A tyrosine lies between the two cysteines of the active-site motif in this glutaredoxin from Cryptococcaceae, the target for a 64-residue helical minibinder.

Target sequence: MSASLLNRMSLRLASLAAHLRPAPRFAPRYFASTRTIGQSTSNAMSNDIKAFVDKTIADNKVVVFSKSYCPYCKRAKQYLAEDTSDVLVLELDEREDGSQIQAYLPTLSGFSTVPQIFINKESIGGSSDLLKLSHDQVKAKIAA

Starting binder sequence: SIMETFLILKPIIYNIIKYLYPGDEKILNKVRDTLNALEYDLYEEYYGEYAAEEAYRRYFRLQQ

The two are predicted to dock like this:
């Protein structure tokens, strides 16, 4: 096992471990009845997700919604890197709100898979759609 | 091989986490993504990028 592989796997496991809080044991009913702290304000998160995604796309020339292990996402990021250094990448598998973001994206783009590429507020599509554009066409879209 | 061992352990690990965190979709989604990412890393290391891309197409694309 190469050192590069070990490092990548270690980072993925550390990210998972950060999400694993002590398992909630199914406590006796009296324990469940005495605790209401942390009942969530996160129920409004779907509206916050819409606002966050819309603002992210509006405020950044190039946005890629990605997953770090997705080969099509890697290819899209590599392709864009030849045209600009100003690419905002959101790795949805590394974000706490990633699945909610991914669930919202079809309302903007019409499809649910990653990568999802936005240039100047316009959905370009996924990796195959991006690769149909020449680098000159991509640069023109960034400049628009 | 390490790959064969991982493929046996992957569903076992997922089901253990599902038992420990029943109904917690945030944790379950994170575990699934992590296991898929680990599987992709192993495929890429042992079989090269093209085999890993084919495996991704076959097993993971429907969940994206």
């Amino acid at each position: 096992m190469s050192a590069s592989l070990l490092n990548r796997m270690s980072l993925r496991l550390a990210s998972l471990a950060a999400h694993l809080r002590p398992a909630p044991r199914f406590a006796p009913r009296y324990f469940a009845s005495t605790r209401t702290i942390g009942q969530s304000t996160s129920n409004a998160m779907s509206n916050d997700i819409k606002a966050f995604v819309d603002k992210t796309i509006a405020d950044n020339k190039v946005v890629v919604f990605s997953k770090s292990y997705c080969p099509y996402c890697k290819r899209a990021k590599q392709y864009l890197a030849e045209d600009t250094s100003d690419v905002l990448v959101l790795e949805l598998d590394e974000r706490e709100d990633g699945s909610q973001i991914q669930a919202y994206l079809p309302t903007l783009s019409g499809f649910s898979t990653v990568p999802q590429i936005f240039i100047n507020k316009e959905s370009i599509g996924g990796s195959s759609d991006l690769l149909k554009l020449s680098h000159d066409q991509v640069k023109a879209k960034i400049a628009a | 091989s390490i790959m064969e061992t991982f493929l046996i352990l992957k569903p076992i690990i997922y089901n253990i986490i599902k038992y420990l965190y029943p109904g917690d979709e945030k944790i379950l989604n994170k575990v699934r993504d992590t296991l898929n990412a680990l599987e992709y890393d192993l495929y890429e290391e042992y079989y090269g990028e093209y085999a890993a891309e084919e495996a991704y197409r076959r097993y993971f694309r429907l969940q994206q």

Every structure here is modelled, and every verdict on binding is a prediction drawn from those models, with nothing measured. Each design adds substitutions to the current lead and is compared with it. Residues belong to the binder unless marked as the target's. The first lead is the starting binder, which cannot be placed reliably on the target.

What does K30T+V31K do in helix 2?

Prediction: The design underperforms in silico, and the starting binder remains the lead. The pair moves a positive charge along by one position and removes a hydrophobic side chain. Neither binder has a dependable placement, so contacts cannot explain the difference.

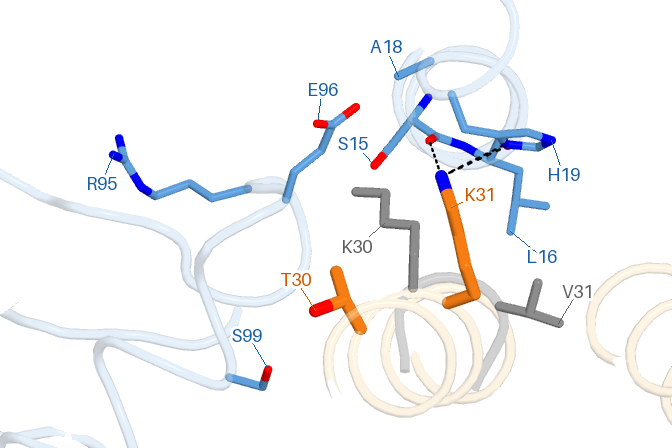
K30T+V31K near target S15, L16, H19 and E96, with old side chains in gray, new ones in orange and target residues in blue. These views use one predicted model apiece and draw its polar contacts as dashes; the description keeps to bonds found in a majority of the models.

How does L38I+A51P, in helix 2 and the loop after it, fare?

Prediction: This is a far better predicted binder and becomes the current lead. A well-defined complex appears, with I38 nestled against M9, R12 and L13 of the target's N-terminal helix and the backbone of P51 hydrogen-bonded to target Y72. Isoleucine may fit that largely nonpolar patch better than leucine, and proline may stiffen the loop, but their contributions cannot be separated.

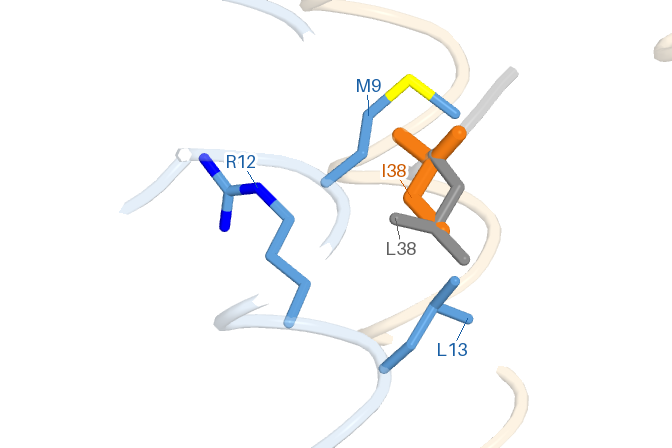
L38I beside target M9, R12 and L13.

What follows from Y50M+E53F, in that loop and helix 3?

Prediction: The pair is expected to hurt badly. In the lead, Y50 rests against target P71 and Y72, while E53 touches target Y72 and hydrogen-bonds to the target's S127 and S128 backbone and S128 side chain. The new design has no reliable placement. Phenylalanine cannot make those bonds, and losing the ring at position 50 may add to the cost.

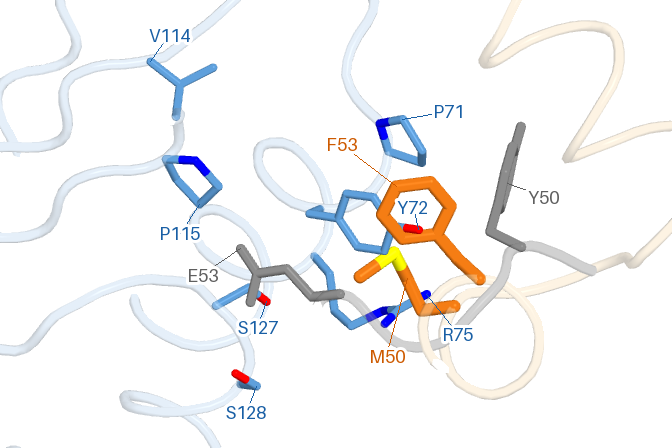
Y50M+E53F laid onto the lead's pose, near target P71, Y72, S127 and S128.

What happens with Y21M+A37E, in the first loop and helix 2?

Prediction: It underperforms greatly in silico. Y21 had touched target L20 and R25, and A37 had sat against target R12 and Y69; now the binder's position is uncertain. Although glutamate could in principle pair with the arginine, there may be too little room for it here.

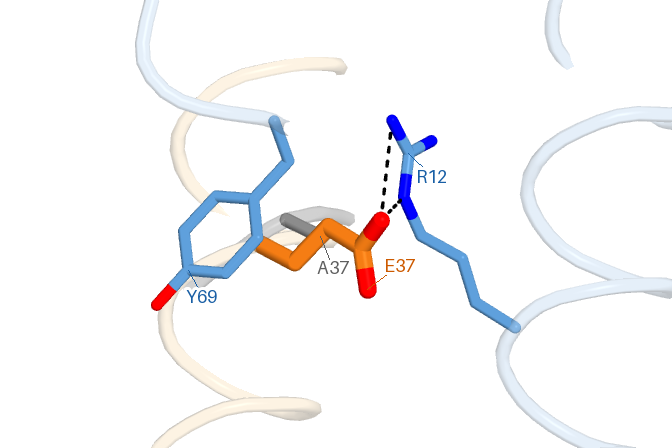
A37E beside target R12 and Y69.

How does helix 2 respond to D33E+E45V?

Prediction: These substitutions are predicted to be severely damaging. D33 in the lead forms a salt bridge with target K67 and a hydrogen bond to target Y69, while E45 hydrogen-bonds to target S2. No trustworthy complex remains. Glutamate keeps the charge at 33 but may overshoot its partners, and valine's side chain cannot hydrogen-bond.

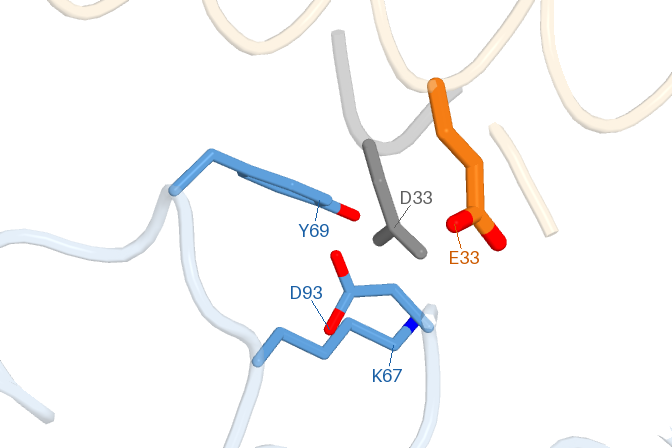
D33E with target K67, Y69 and D93.

What about D24Q+P51E, one substitution in each loop?

Prediction: The result is a far poorer predicted binder. D24 has no persistent target contact in this lead, whereas P51 bonds through its backbone to target Y72. The variant finds no clear position on the target. Glutamate offers the same backbone carbonyl, so a looser loop or the added charge may be responsible, though D24Q could contribute.

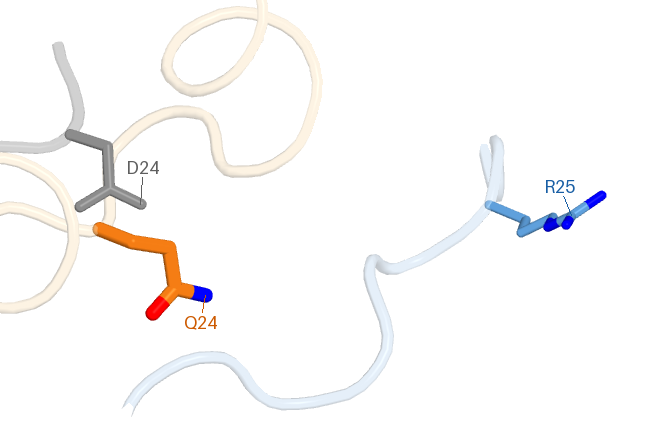
D24Q near target R25.

Where does N36L+E53N, in helices 2 and 3, leave the binder?

Prediction: It underperforms the lead in silico. L36 lies against target Y69 as asparagine did, but N53 only grazes target Y72 and loses the hydrogen bonds to target S127 and S128. The salt bridge from R57 to target D129 also goes. A shorter, neutral side chain probably serves this serine site less well.

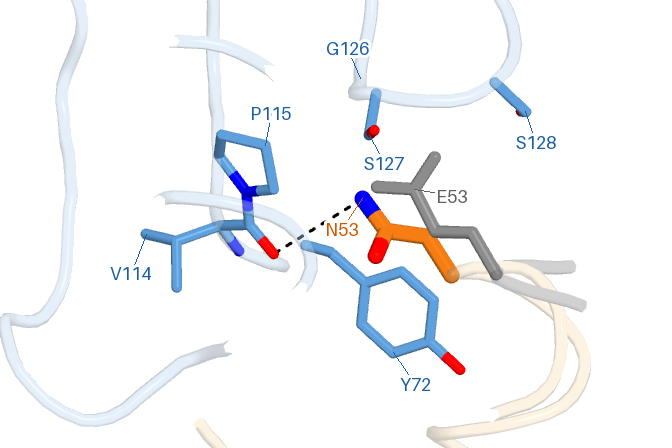
E53N near target Y72, G126, S127 and S128.

What is the effect of N36D+P51Y, in helix 2 and the second loop?

Prediction: This pair is expected to hurt. D36 still touches target Y69, but Y51 loses the backbone bond to target Y72 and has no lasting contact. Elsewhere, E44 gains a salt bridge with target R75 while K26 loses its own with target E96, suggesting that the binder shifts on the surface.

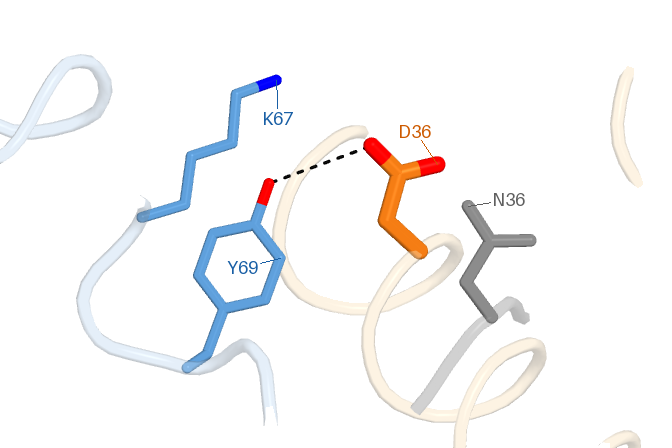
N36D beside target K67 and Y69.

How does V31E+D33R in helix 2 compare with the lead?

Prediction: It is a much poorer predicted binder. V31 had leaned on target L16 and D33 had paired with target K67, but the variant cannot be placed with confidence. Either change could be at fault, since one puts a charge against a leucine and the other faces a lysine with a like charge.

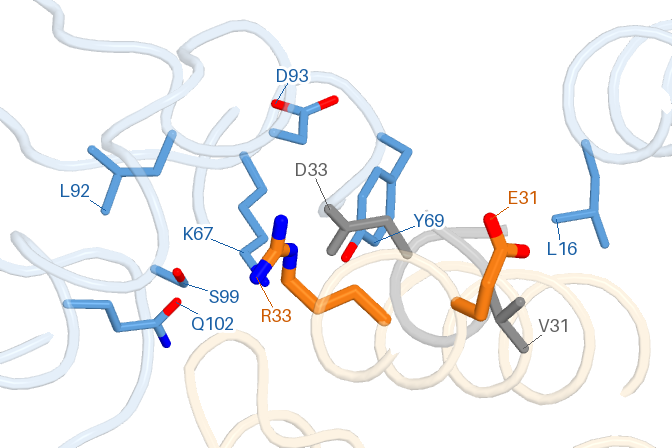
V31E+D33R laid onto the lead's pose, near target L16, K67, Y69 and D93.

What comes of Y40F+E53V, in helices 2 and 3?

Prediction: The design underperforms by a wide margin in silico. The lead's Y40 lies across target Y69, P71 and Y72, and its E53 bonds to target S127 and S128. With the substitutions, no definite binding mode emerges. Phenylalanine keeps the ring while valine discards the carboxylate, making E53V the likelier cause, although the tyrosine hydroxyl may matter too.

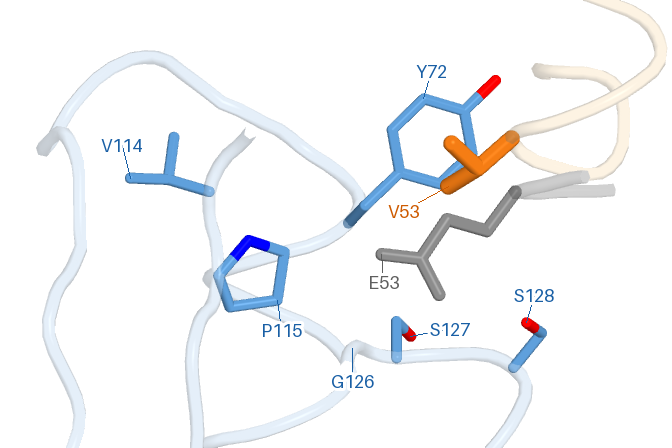
E53V near target Y72, G126, S127 and S128.

What does P11K+Y56N do in helices 1 and 3?

Prediction: The pair is predicted to be advantageous, and this design becomes the current lead. Position 11 makes no sustained target contact before or after, and N56 touches target Y72 as the tyrosine did. Some contacts disappear, including Y50 with target Y72, so the interface does not explain the gain. Removing a proline may steady helix 1.

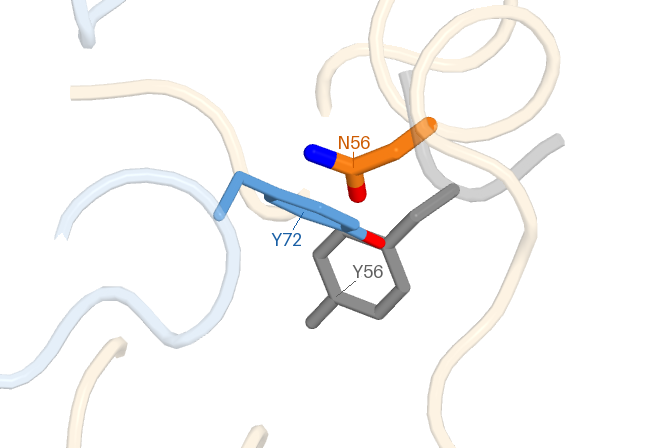
Y56N beside target Y72.

How does Y59R+F60L, near the end of helix 3, fare?

Prediction: It outperforms the lead in silico and takes its place. Neither position engages the target consistently, with the old side chains or the new. Elsewhere, L42 now meets target L5 and E53 regains contact with target G126. Any benefit from replacing these aromatic residues is presumably indirect.

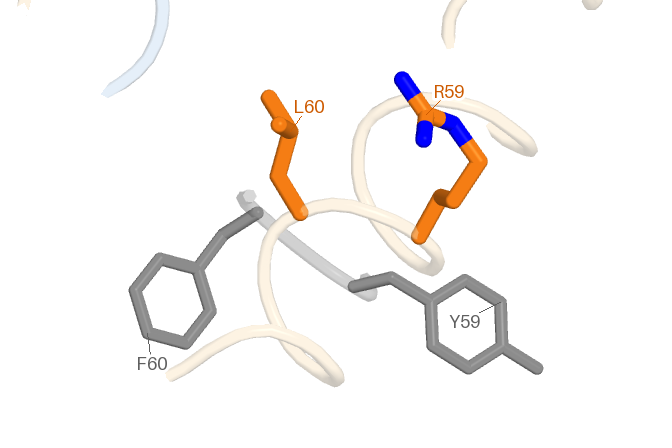
Y59R+F60L, with no target residue close enough to be drawn.

What happens with D24N+E53D, in the first loop and helix 3?

Prediction: Together they are expected to hurt greatly. In the current lead, D24 forms a salt bridge with target R21, which neutral N24 loses; Y21 also lets go of that arginine. D53 still hydrogen-bonds to target S128, but no longer to the target's S127 and S128 backbone. Aspartate keeps the charge yet seems to lack the reach.

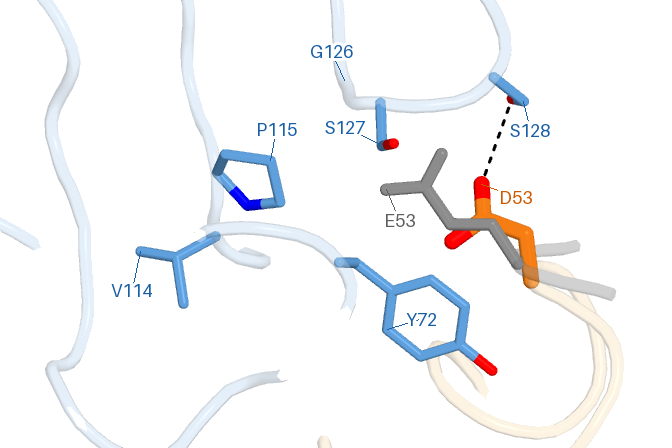
E53D near target Y72, G126, S127 and S128.

What follows from D41N+R57D, in helices 2 and 3?

Prediction: The combination is predicted to be highly damaging. D41 forms salt bridges with target R8 and R12, whereas N41 only rests against target L5. D57 stays next to target T113 without the hydrogen bond that arginine made. Losing the negative charge beside the target's arginines is a plausible cause, though it is not tested alone.

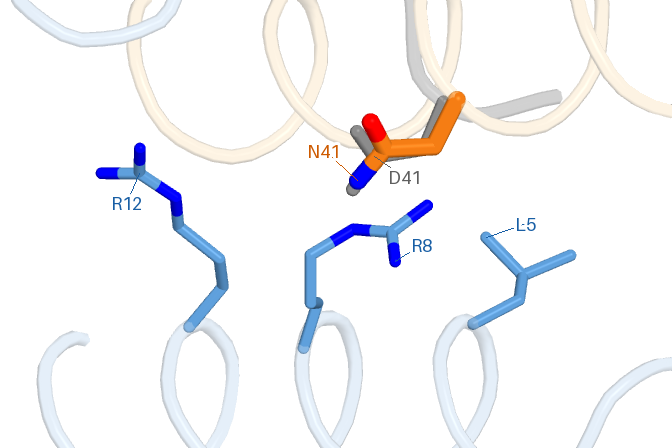
D41N with target L5, R8 and R12.

How does the binder take L42R+P51E, in helix 2 and the second loop?

Prediction: It becomes a far poorer predicted binder. The contact of L42 with target L5 and the bond from P51 to target Y72 give way to an uncertain placement. Arginine brings charge to a hydrophobic contact, and P51E again accompanies a large drop, but either could be to blame.

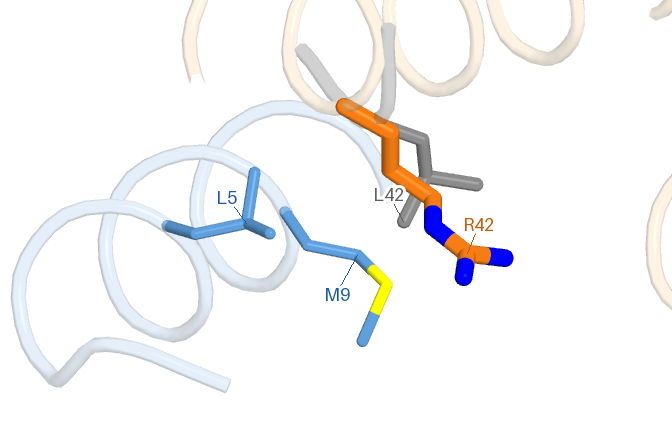
L42R beside target L5 and M9.

What is the result of Y21M+E53D, in the first loop and helix 3?

Prediction: In silico, this design underperforms heavily. Y21 hydrogen-bonds to the backbone of target R21 and lies along target R21, A23 and P24, while M21 holds none of these. D53 touches target Y72 but makes no bonds to the target's serines. Hydrogen bonds vanish at both positions, which probably contributes to the drop.

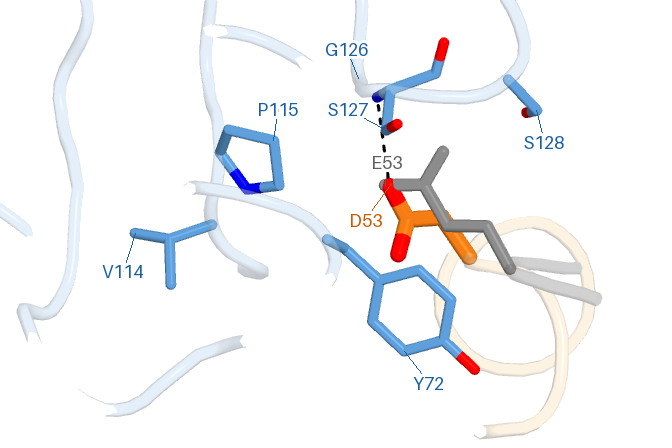
E53D with target Y72, V114, P115, S127 and S128.

What about E44Q+A52N, in helix 2 and the second loop?

Prediction: The substitutions are expected to hurt considerably. In the lead, E44 pairs with target R8 and A52 just brushes target Y72; the variant has no dependable binding mode. Glutamine cannot keep the salt bridge, and asparagine may crowd or reshape the loop.

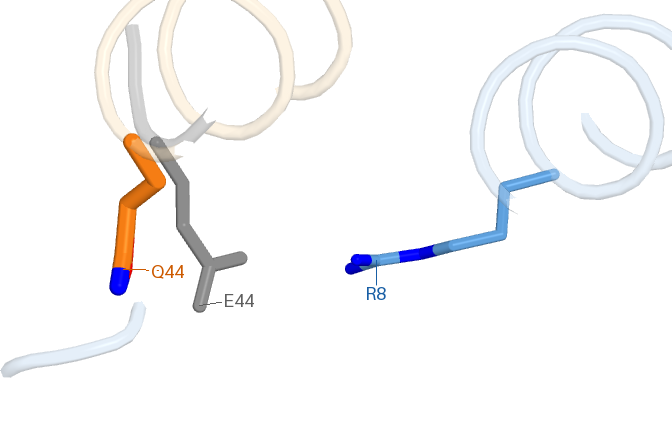
E44Q laid onto the lead's pose, beside target R8.

How does L20I+Y50H, in helix 1 and the second loop, compare?

Prediction: This is a much poorer predicted binder than the lead. L20 had only skimmed target A23 and P24, and Y50 had rested on target P71. The new binder cannot be positioned reliably. Histidine may cover the proline less well than tyrosine, while isoleucine's branching could disturb the end of helix 1.

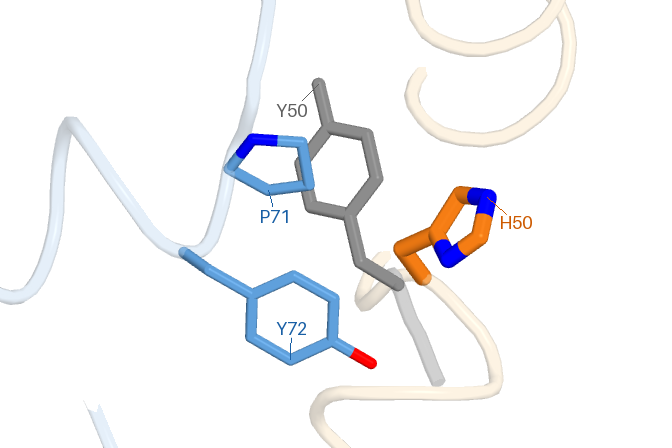
Y50H beside target P71 and Y72.

What does L20N+A37P do in helices 1 and 2?

Prediction: It is predicted to be strongly damaging. Local contacts change little: N20 still skims target A23 and P24, and P37 still meets target R12 and Y69. Despite some new contacts elsewhere, D41 loses its salt bridge to target R12 and N29 its hydrogen bond to target S99. A proline in the middle of helix 2 may distort it enough to displace these residues.

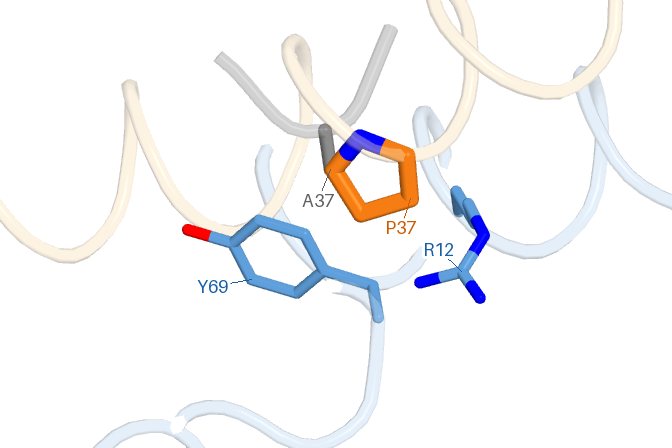
A37P with target R12 and Y69.

The best design overall carries L38I+A51P, P11K+Y56N and Y59R+F60L. It is a far better predicted binder than the start, and its interface is modelled with confidence.

Final binder sequence: SIMETFLILKKIIYNIIKYLYPGDEKILNKVRDTLNAIEYDLYEEYYGEYPAEEANRRRLRLQQ

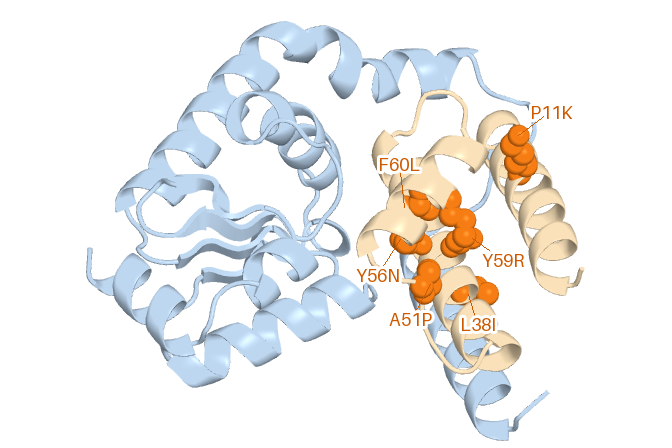
The final complex, with the target in pale blue, the binder in pale orange and side chains that differ from the start as orange spheres.

The predictions favor a binder whose helix 2 lies between the target's N-terminal helix and its active-site region. Because substitutions came in pairs, the preference at each position is an inference. Hydrophobic V31, I38 and L42 meet the strip formed by target L5, M9, L13 and L16. Acidic side chains answer the target's positive charges: D41 with target R8 and R12, E44 with target R8, D33 with target K67 and, from the first loop, D24 with target R21. A small alanine suits position 37.

Around target Y69, P71 and Y72, the models favor the aromatic rings of Y40 and Y50, with proline at 51. Position 53 appears to need both the length and the charge of glutamate to bond with the target's S127 and S128 backbone, and position 21 a tyrosine against the target loop from R21 to P24. Positions with no steady target contact, such as 59 and 60, can still offer predicted gains. The changes to avoid are neutralizing, reversing or resizing the interface acids, putting charges on hydrophobic contacts, replacing P51 or the tyrosines at 21 and 50, and placing a proline within helix 2.